Mutations in a minibinder against a bacterial universal stress protein

The starting design, a 71-residue minibinder, meets a bacterial universal stress protein with one helix and three strands.

Target: MPRSQIRRIAMVALHSGPSGAAVHEIILVATDGSESAMPAIEEGFRLAERCAAKLIILAVVELYPETEYEAFAPTLLDTIQAGHEKHLAALKDRAKREKIQCETKVVTMGEPYLAIVEEAEEQHADLIVMGSHGRTGLKRLLMGSVTSRVIGHAPCKVLVVPSH

Starting design: EDEDRLEEYYELALEFAQQLYDENSDDDGGPSVSVRPVYEDDDDDDDDYYVIFKVKFKNNKKNNVVYFLFR

The predicted pose of the binder on its target:
């Protein structure tokens, strides 16, 4: 790509426009709690501040196949959920310090992309922010199946923030 | 320096777009896919560099738009 052709691109709808209208009012950040999801969370905070938008942080716990049922004792699932709730509580405290209206939610679902799409629809989110990979992302793929399926089914714009 | 990062990010954006094309292709062919950079003029005078790429693809009767942000 010619380098000189990209320096004068018009603003994308990730900021408040010159007309004074907020570009985004409700931003949904989807996370699996992994370190690779942190860049997406950070961008969600940046955008919520710039747009004065409500920030919704959704952590999705993926259910594993039933063949592993005996390995997933009920106390293990409770421990996993508690870890996500602690992480989201810290993010909500951060949002309070930064004066961002924030809600957090932990959902357990067999198909994480459905939880994300349904929450975006229920909350009337106008932007979904997420990473390119989840907790178990495969190295041979640049983008995990959850992210790909959200892109294909989202009711609104999707911003993907890959980790390096 | 920033120009080298831009070329690297463009190549990554093309790889993401290729994956979207492959996943949405069928026997009748693949979707229309386009990738173009969107460069934001930084209004707040920060020195933070980032690039956003807009990827458009048409899946069946839907026009899908996804943005990729690289820092």
């Amino acid at each position: 790509m010619p380098r000189s052709q990209i320096r004068r691109i018009a603003m994308v709808a990730l900021h408040s426009g010159p007309s004074g209208a907020a570009v985004h009012e409700i931003i949904l950040v989807a996370t699996d709690g992994s370190e690779s999801a942190m860049p997406a969370i950070e961008e969600g905070f940046r955008l919520a501040e710039r747009c004065a938008a409500k920030l919704i942080i959704l952590a999705v716990v993926e259910l594993y196949p039933e063949t592993e049922y005996e390995a997933f004792a009920p106390t293990l699932l409770d421990t996993i959920q508690a870890g996500h709730e602690k992480h989201l509580a810290a993010l909500k405290d951060r949002a309070k310090r930064e004066k961002i209206q924030c809600e957090t939610k932990v959902v357990t679902m067999g198909e994480p992309y459905l939880a994300i799409v349904e929450e975006a629809e229920e909350q009337h989110a106008d932007l979904i922010v997420m990473g390119s990979h989840g907790r178990t992302g495969l190295k041979r793929l640049l983008m995990g199946s959850v992210t790909s399926r959200v892109i294909g089914h989202a009711p609104c714009k999707v911003l993907v923030v890959p980790s390096h | 320096e920033d120009e080298d990062r831009l070329e690297e990010y463009y190549e990554l954006a093309l790889e993401f777009a290729q994956q979207l094309y492959d996943e949405n292709s069928d026997d009748d062919g693949g979707p229309s896919v386009s990738v173009r950079p969107v460069y934001e003029d930084d209004d707040d005078d920060d020195d933070d560099y980032y690039v956003i790429f807009k990827v458009k693809f048409k899946n069946n009767k839907k026009n899908n738009v996804v943005y990729f942000l690289f820092r």

The binder's third strand pairs with the target's strand around V158 and V160, and its helix lies against the target's L142 and M143. Its first strand reaches the target's N-terminal helix. All structures and outcomes here are computed predictions, not measurements. Every mutation is in the binder.

1. Q: F16, in the helix, contacts target S132, L142, M143 and P162, while D41, in the first strand, has no steady partner. What does F16Y/D41E do?

A: Predicted affinity is higher than the starting design's, and this candidate becomes the current lead. Y16 keeps a ring against target M143 and P162, the longer E41 forms a salt bridge with target R50, and binder V38 gains a backbone hydrogen bond to target A10. Either mutation could be responsible.

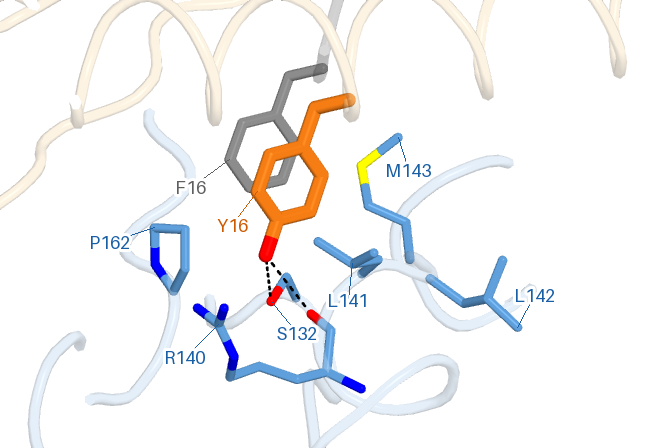
F16Y near target L142, M143 and P162, with the old side chain gray, the new one orange and target residues blue. Each close-up shows one of several predicted models, with close polar atoms joined by dashes; the discussion ignores those that don't recur across predictions.

2. Q: E40 forms a salt bridge with target R3, and Y67 lies against target K157 and L159. How does E40L/Y67F fare?

A: It ranks worse than the current lead. F67 keeps the strand pairing, but L40 only grazes target I6 and R7, and binder V38 loses its backbone bond. A loosened first strand may contribute, though neither mutation is isolated.

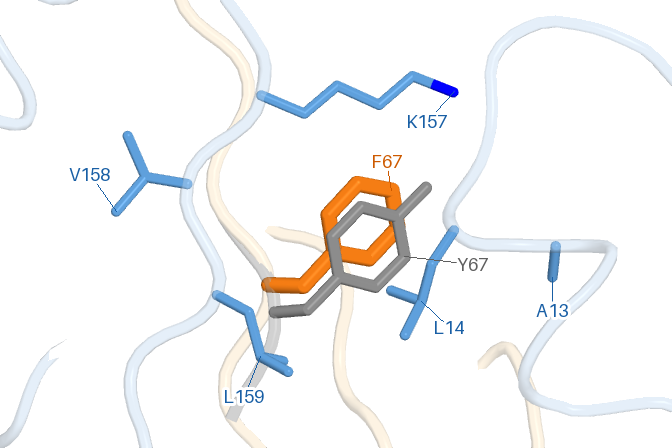
Y67F among target L14, K157 and L159.

3. Q: F57, in the second strand, rests against target I151. What follows from F57L?

A: Predicted binding is improved, so F57L joins F16Y/D41E in the current lead. The smaller leucine has no steady target contact, leaving the gain unexplained by contacts.

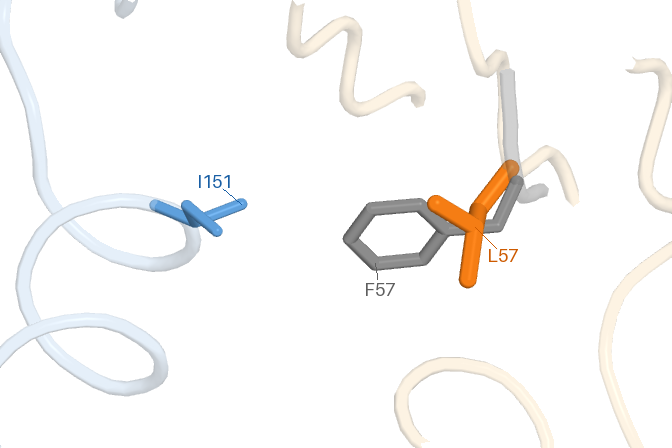
F57L near target I151.

4. Q: L12, in the helix, has no steady partner, while Y67 contacts target L14, K157 and L159. What about L12Q/Y67F?

A: The pair is expected to reduce affinity. Q12 hydrogen-bonds to the backbone of target L141, and F67 adds target A13. However, binder Q19 loses its L141 contact and its hydrogen bond to the target's L142 backbone, which may offset those gains.

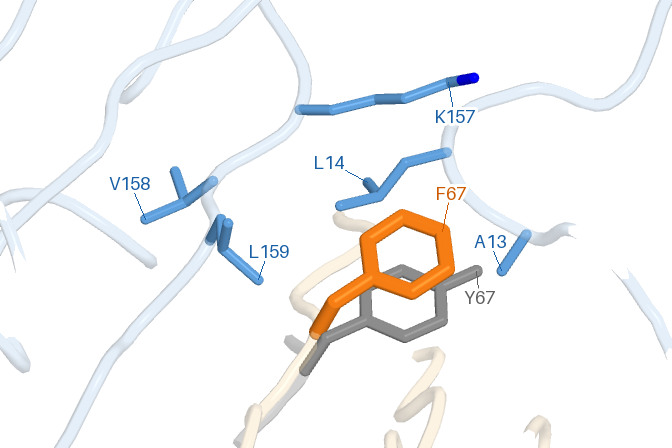
Y67F beside target A13, L14, K157 and L159.

5. Q: What happens with L12Q alone, replacing that same unengaged leucine?

A: Predicted affinity is lower. Q12 touches target L141, while binder Q19 again loses its hold on L141 and L142, suggesting that the new glutamine disturbs the helix's fit. L12Q could thus account for the previous loss, leaving Y67F's effect unknown.

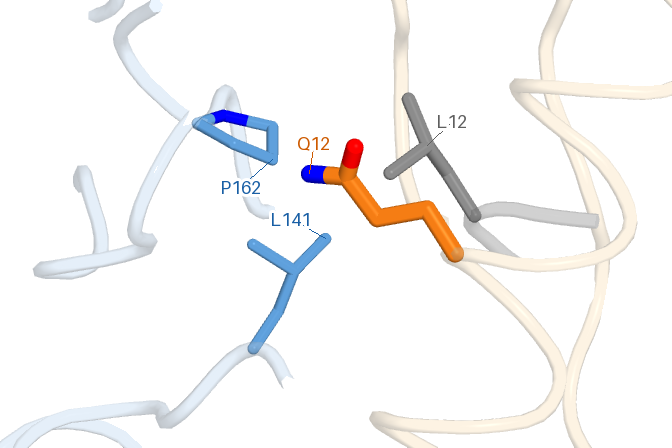
L12Q near target L141 and P162.

6. Q: F70 ends the third strand against target P162, and R71 forms a salt bridge with target E43, close to the like-charged R46. How does F70A/R71H compare?

A: It ranks far worse, and no reliable bound arrangement emerges. Removing both a hydrophobic ring and a dependable positive charge plausibly unfastens this end of the binder.

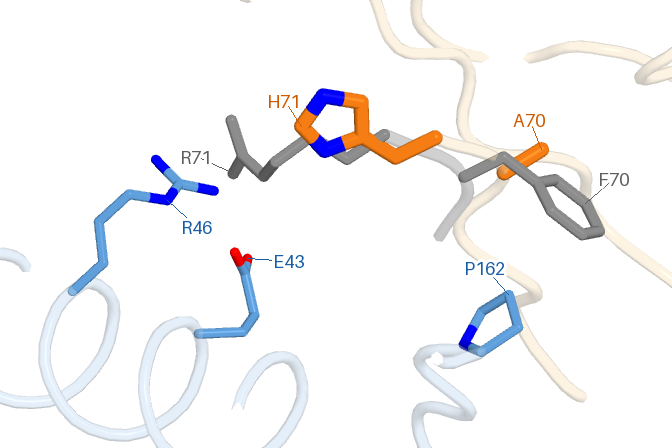
F70A/R71H with target E43, R46 and P162.

7. Q: P37, in the first strand, touches target I6, and R71 pairs with target E43. What is the effect of P37H/R71K?

A: Predicted binding is reduced. H37 finds no steady partner, and K71 merely brushes target H164, without the salt bridge. Either loss could matter.

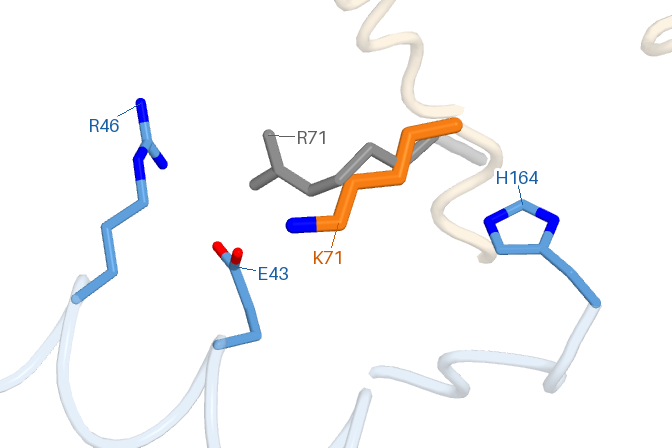
R71K near target E43, R46 and H164.

8. Q: In the helix, E3 grazes target R3 and E15 lies against target L142. What does E3A/E15F bring?

A: This candidate is predicted to diminish binding. A3 has no steady contact, and F15 covers target L141 and L142, but the binder shifts and its Y16 and Q19 lose contacts there. The added ring may crowd that loop, although E3A could also contribute.

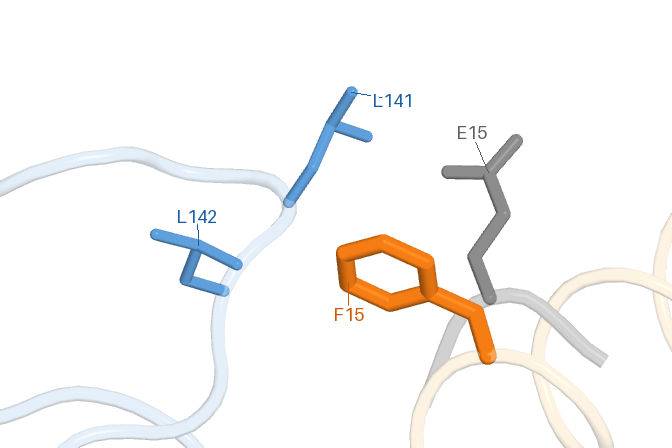
E15F beside target L141 and L142.

9. Q: Further along the helix, L20 sits against target M143 and I151, and E23 hydrogen-bonds to target S148. Where does L20K/E23D rank?

A: Far worse than the current lead, with its placement on the target uncertain. Lysine brings charge to a hydrophobic patch, and the shorter aspartate may not reach S148; their effects cannot be separated.

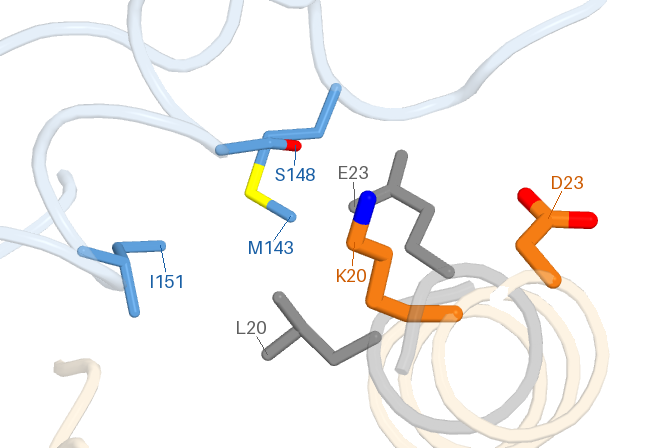
L20K/E23D laid onto the earlier design's pose, with target M143, S148 and I151.

10. Q: Y39, in the first strand, covers target A10 and M11. How does Y39S perform?

A: Expected affinity is lower. S39 retains A10 and makes a backbone hydrogen bond with target I9, but loses M11. Serine probably covers too little of this hydrophobic helix surface.

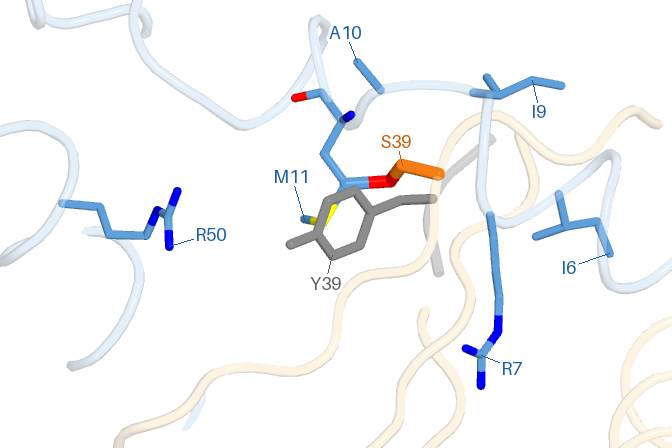
Y39S beside target I9, A10 and M11.

11. Q: Y16 nestles among target L142, M143 and P162. What comes of Y16Q?

A: Predicted affinity is much lower. Of those partners Q16 keeps only M143, and binder Q19 slips from target L141 and L142. A smaller, polar side chain seems poorly suited to this hydrophobic patch.

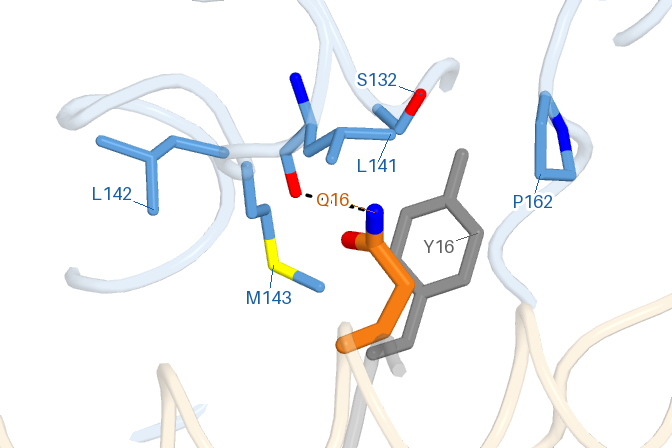
Y16Q among target L142, M143 and P162.

12. Q: R71, the binder's last residue, pairs with target E43. What does R71Y do?

A: It is expected to reduce affinity sharply. Y71 makes a backbone hydrogen bond to target H164, but the salt bridge disappears and the binder shifts. A neutral ring apparently cannot replace arginine's charge pairing.

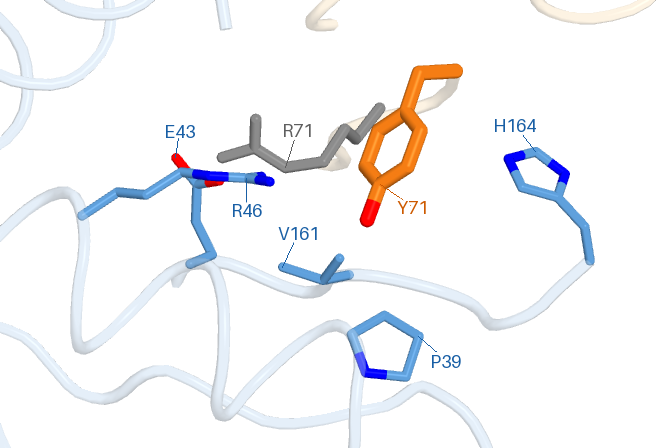
R71Y near target E43, R46 and H164.

13. Q: In the third strand, L69 contacts target E43, L159 and V161, and F70 contacts target P162. How does L69M/F70Q fare?

A: Predicted binding is greatly reduced. M69 keeps the backbone pairing but loses L159, Q70 has no steady partner, and the binder moves, breaking its R71 salt bridge. Poorer hydrophobic packing is a likely cause, though neither mutation is isolated.

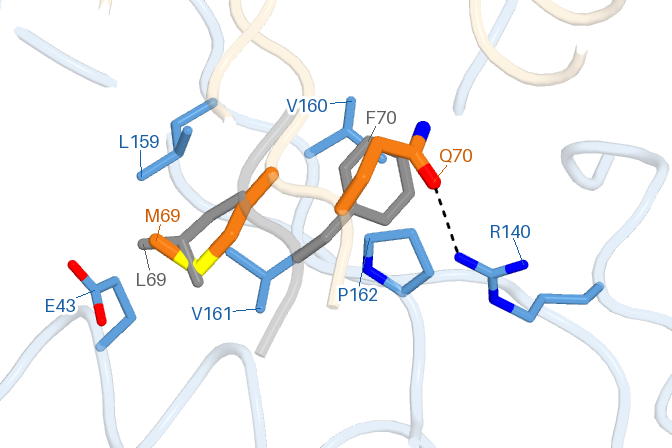
L69M/F70Q along target L159, V160, V161 and P162.

14. Q: E3 makes only glancing contact with target R3. What follows from E3F?

A: The candidate ranks worse. F3 settles against that arginine, while binder Q19 loses target L141. Giving up a negative charge near the target's basic N-terminus may matter, but the contacts offer no clear explanation.

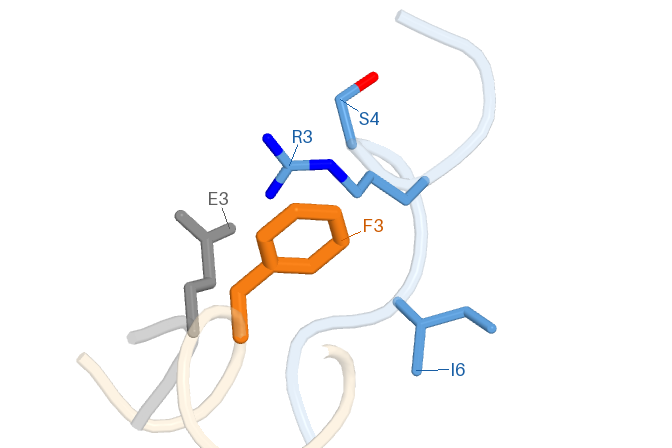
E3F near target R3, S4 and I6.

15. Q: R71 forms its salt bridge with target E43. What is the effect of R71K alone?

A: It is predicted to diminish binding. K71 only skims target E43 and H164, and the binder shifts, losing contacts with target M11 and L14. Charge alone seems insufficient; arginine's reach and broad hydrogen-bonding tip probably matter too.

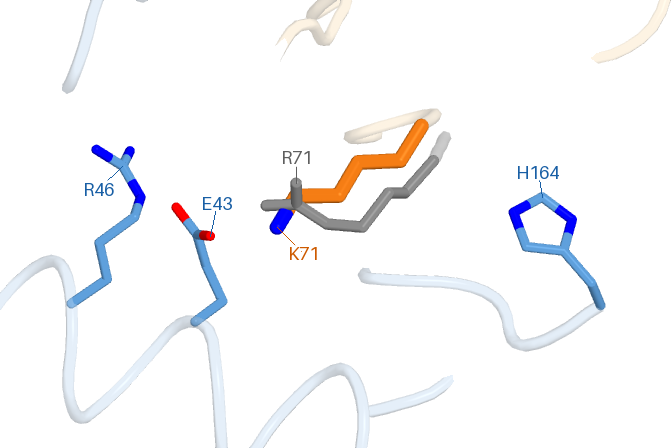
R71K with target E43, R46 and H164.

16. Q: E40 now lightly touches target R3, I6 and R7. What about the charge reversal E40R?

A: Predicted binding is essentially unchanged, and the current lead stays. R40 grazes target I6, while binder E41 and D44 form salt bridges with target R7 and R3, respectively. These acidic neighbors may compensate.

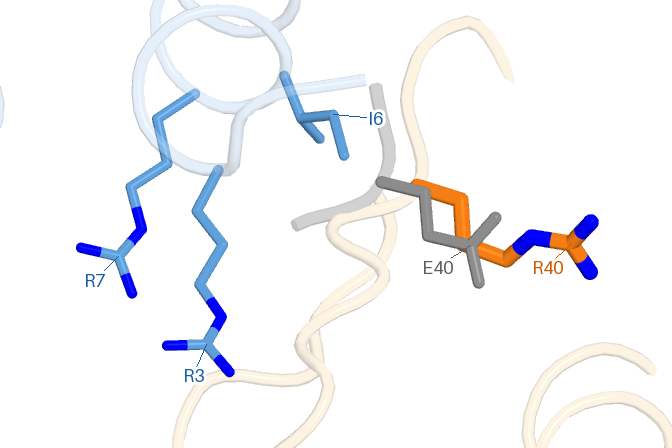
E40R near target R3, I6 and R7.

17. Q: Y16 lays its ring against target L142, M143 and P162. How does Y16M compare?

A: Predicted affinity is lower, though less so than with glutamine. M16 keeps the same partners, suggesting that hydrophobicity preserves part of the fit while a broad, rigid ring fills the site better.

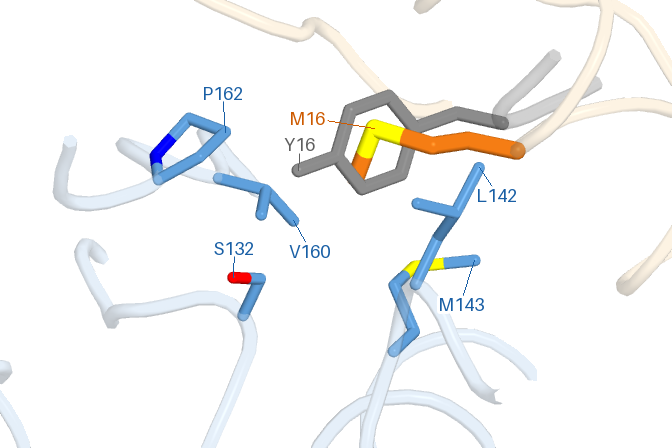
Y16M among target L142, M143 and P162.

18. Q: E23, in the helix, hydrogen-bonds to target S148. What happens with E23P?

A: It ranks far worse. P23 has no steady contact, and the binder shifts, rearranging how its Y16 and Q19 meet target L141 and L142. Proline removes the hydrogen-bonding side chain and may also distort the helix.

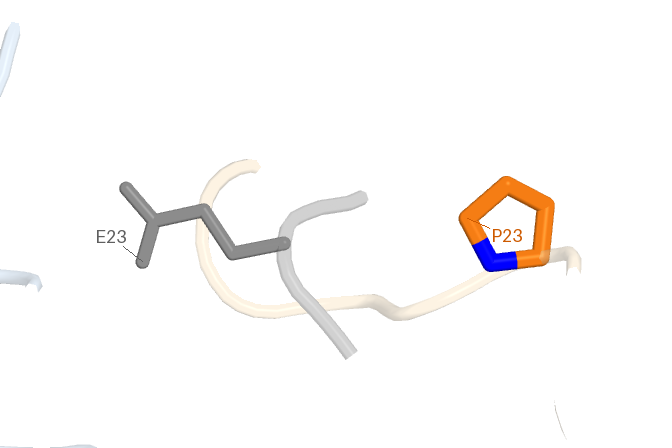
E23P, with the old binder laid onto the new pose and no target residue close enough to draw.

The best design overall carries F16Y/D41E/F57L. It ranks better than the start and has a confidently predicted interface, although neither E41 nor L57 holds a steady target contact in the final model.

Final design: EDEDRLEEYYELALEYAQQLYDENSDDDGGPSVSVRPVYEEDDDDDDDYYVIFKVKLKNNKKNNVVYFLFR

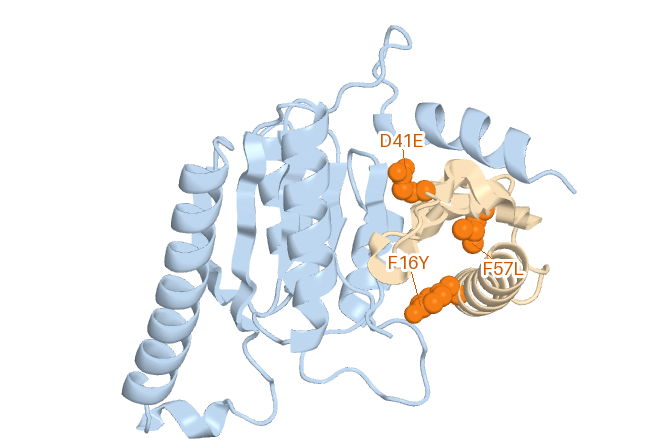
The final complex, with the target pale blue, the binder pale orange and side chains that differ from the start as orange spheres.

The predictions favor a binder whose strand at positions 66 to 70 pairs with target V158 and V160 and covers the surrounding surface with hydrophobic side chains, ending in an arginine at 71 for target E43. In the helix, they favor an aromatic ring at 16 against target L142, M143 and P162, with Q19 hydrogen-bonding to that loop's backbone and E23 to target S148. Tyrosine at 39 suits target A10 and M11, leucine is preferred to phenylalanine at 57, and position 40 tolerates either charge. Hydrophobic L20, L69 and F70 also look worth keeping, though they were changed only in pairs.

The predictions argue against polar replacements on the hydrophobic patches, proline at 23, and lysine or tyrosine at 71. They also discourage glutamine at 12 and phenylalanine at 3, where a new contact comes with a loss at binder Q19.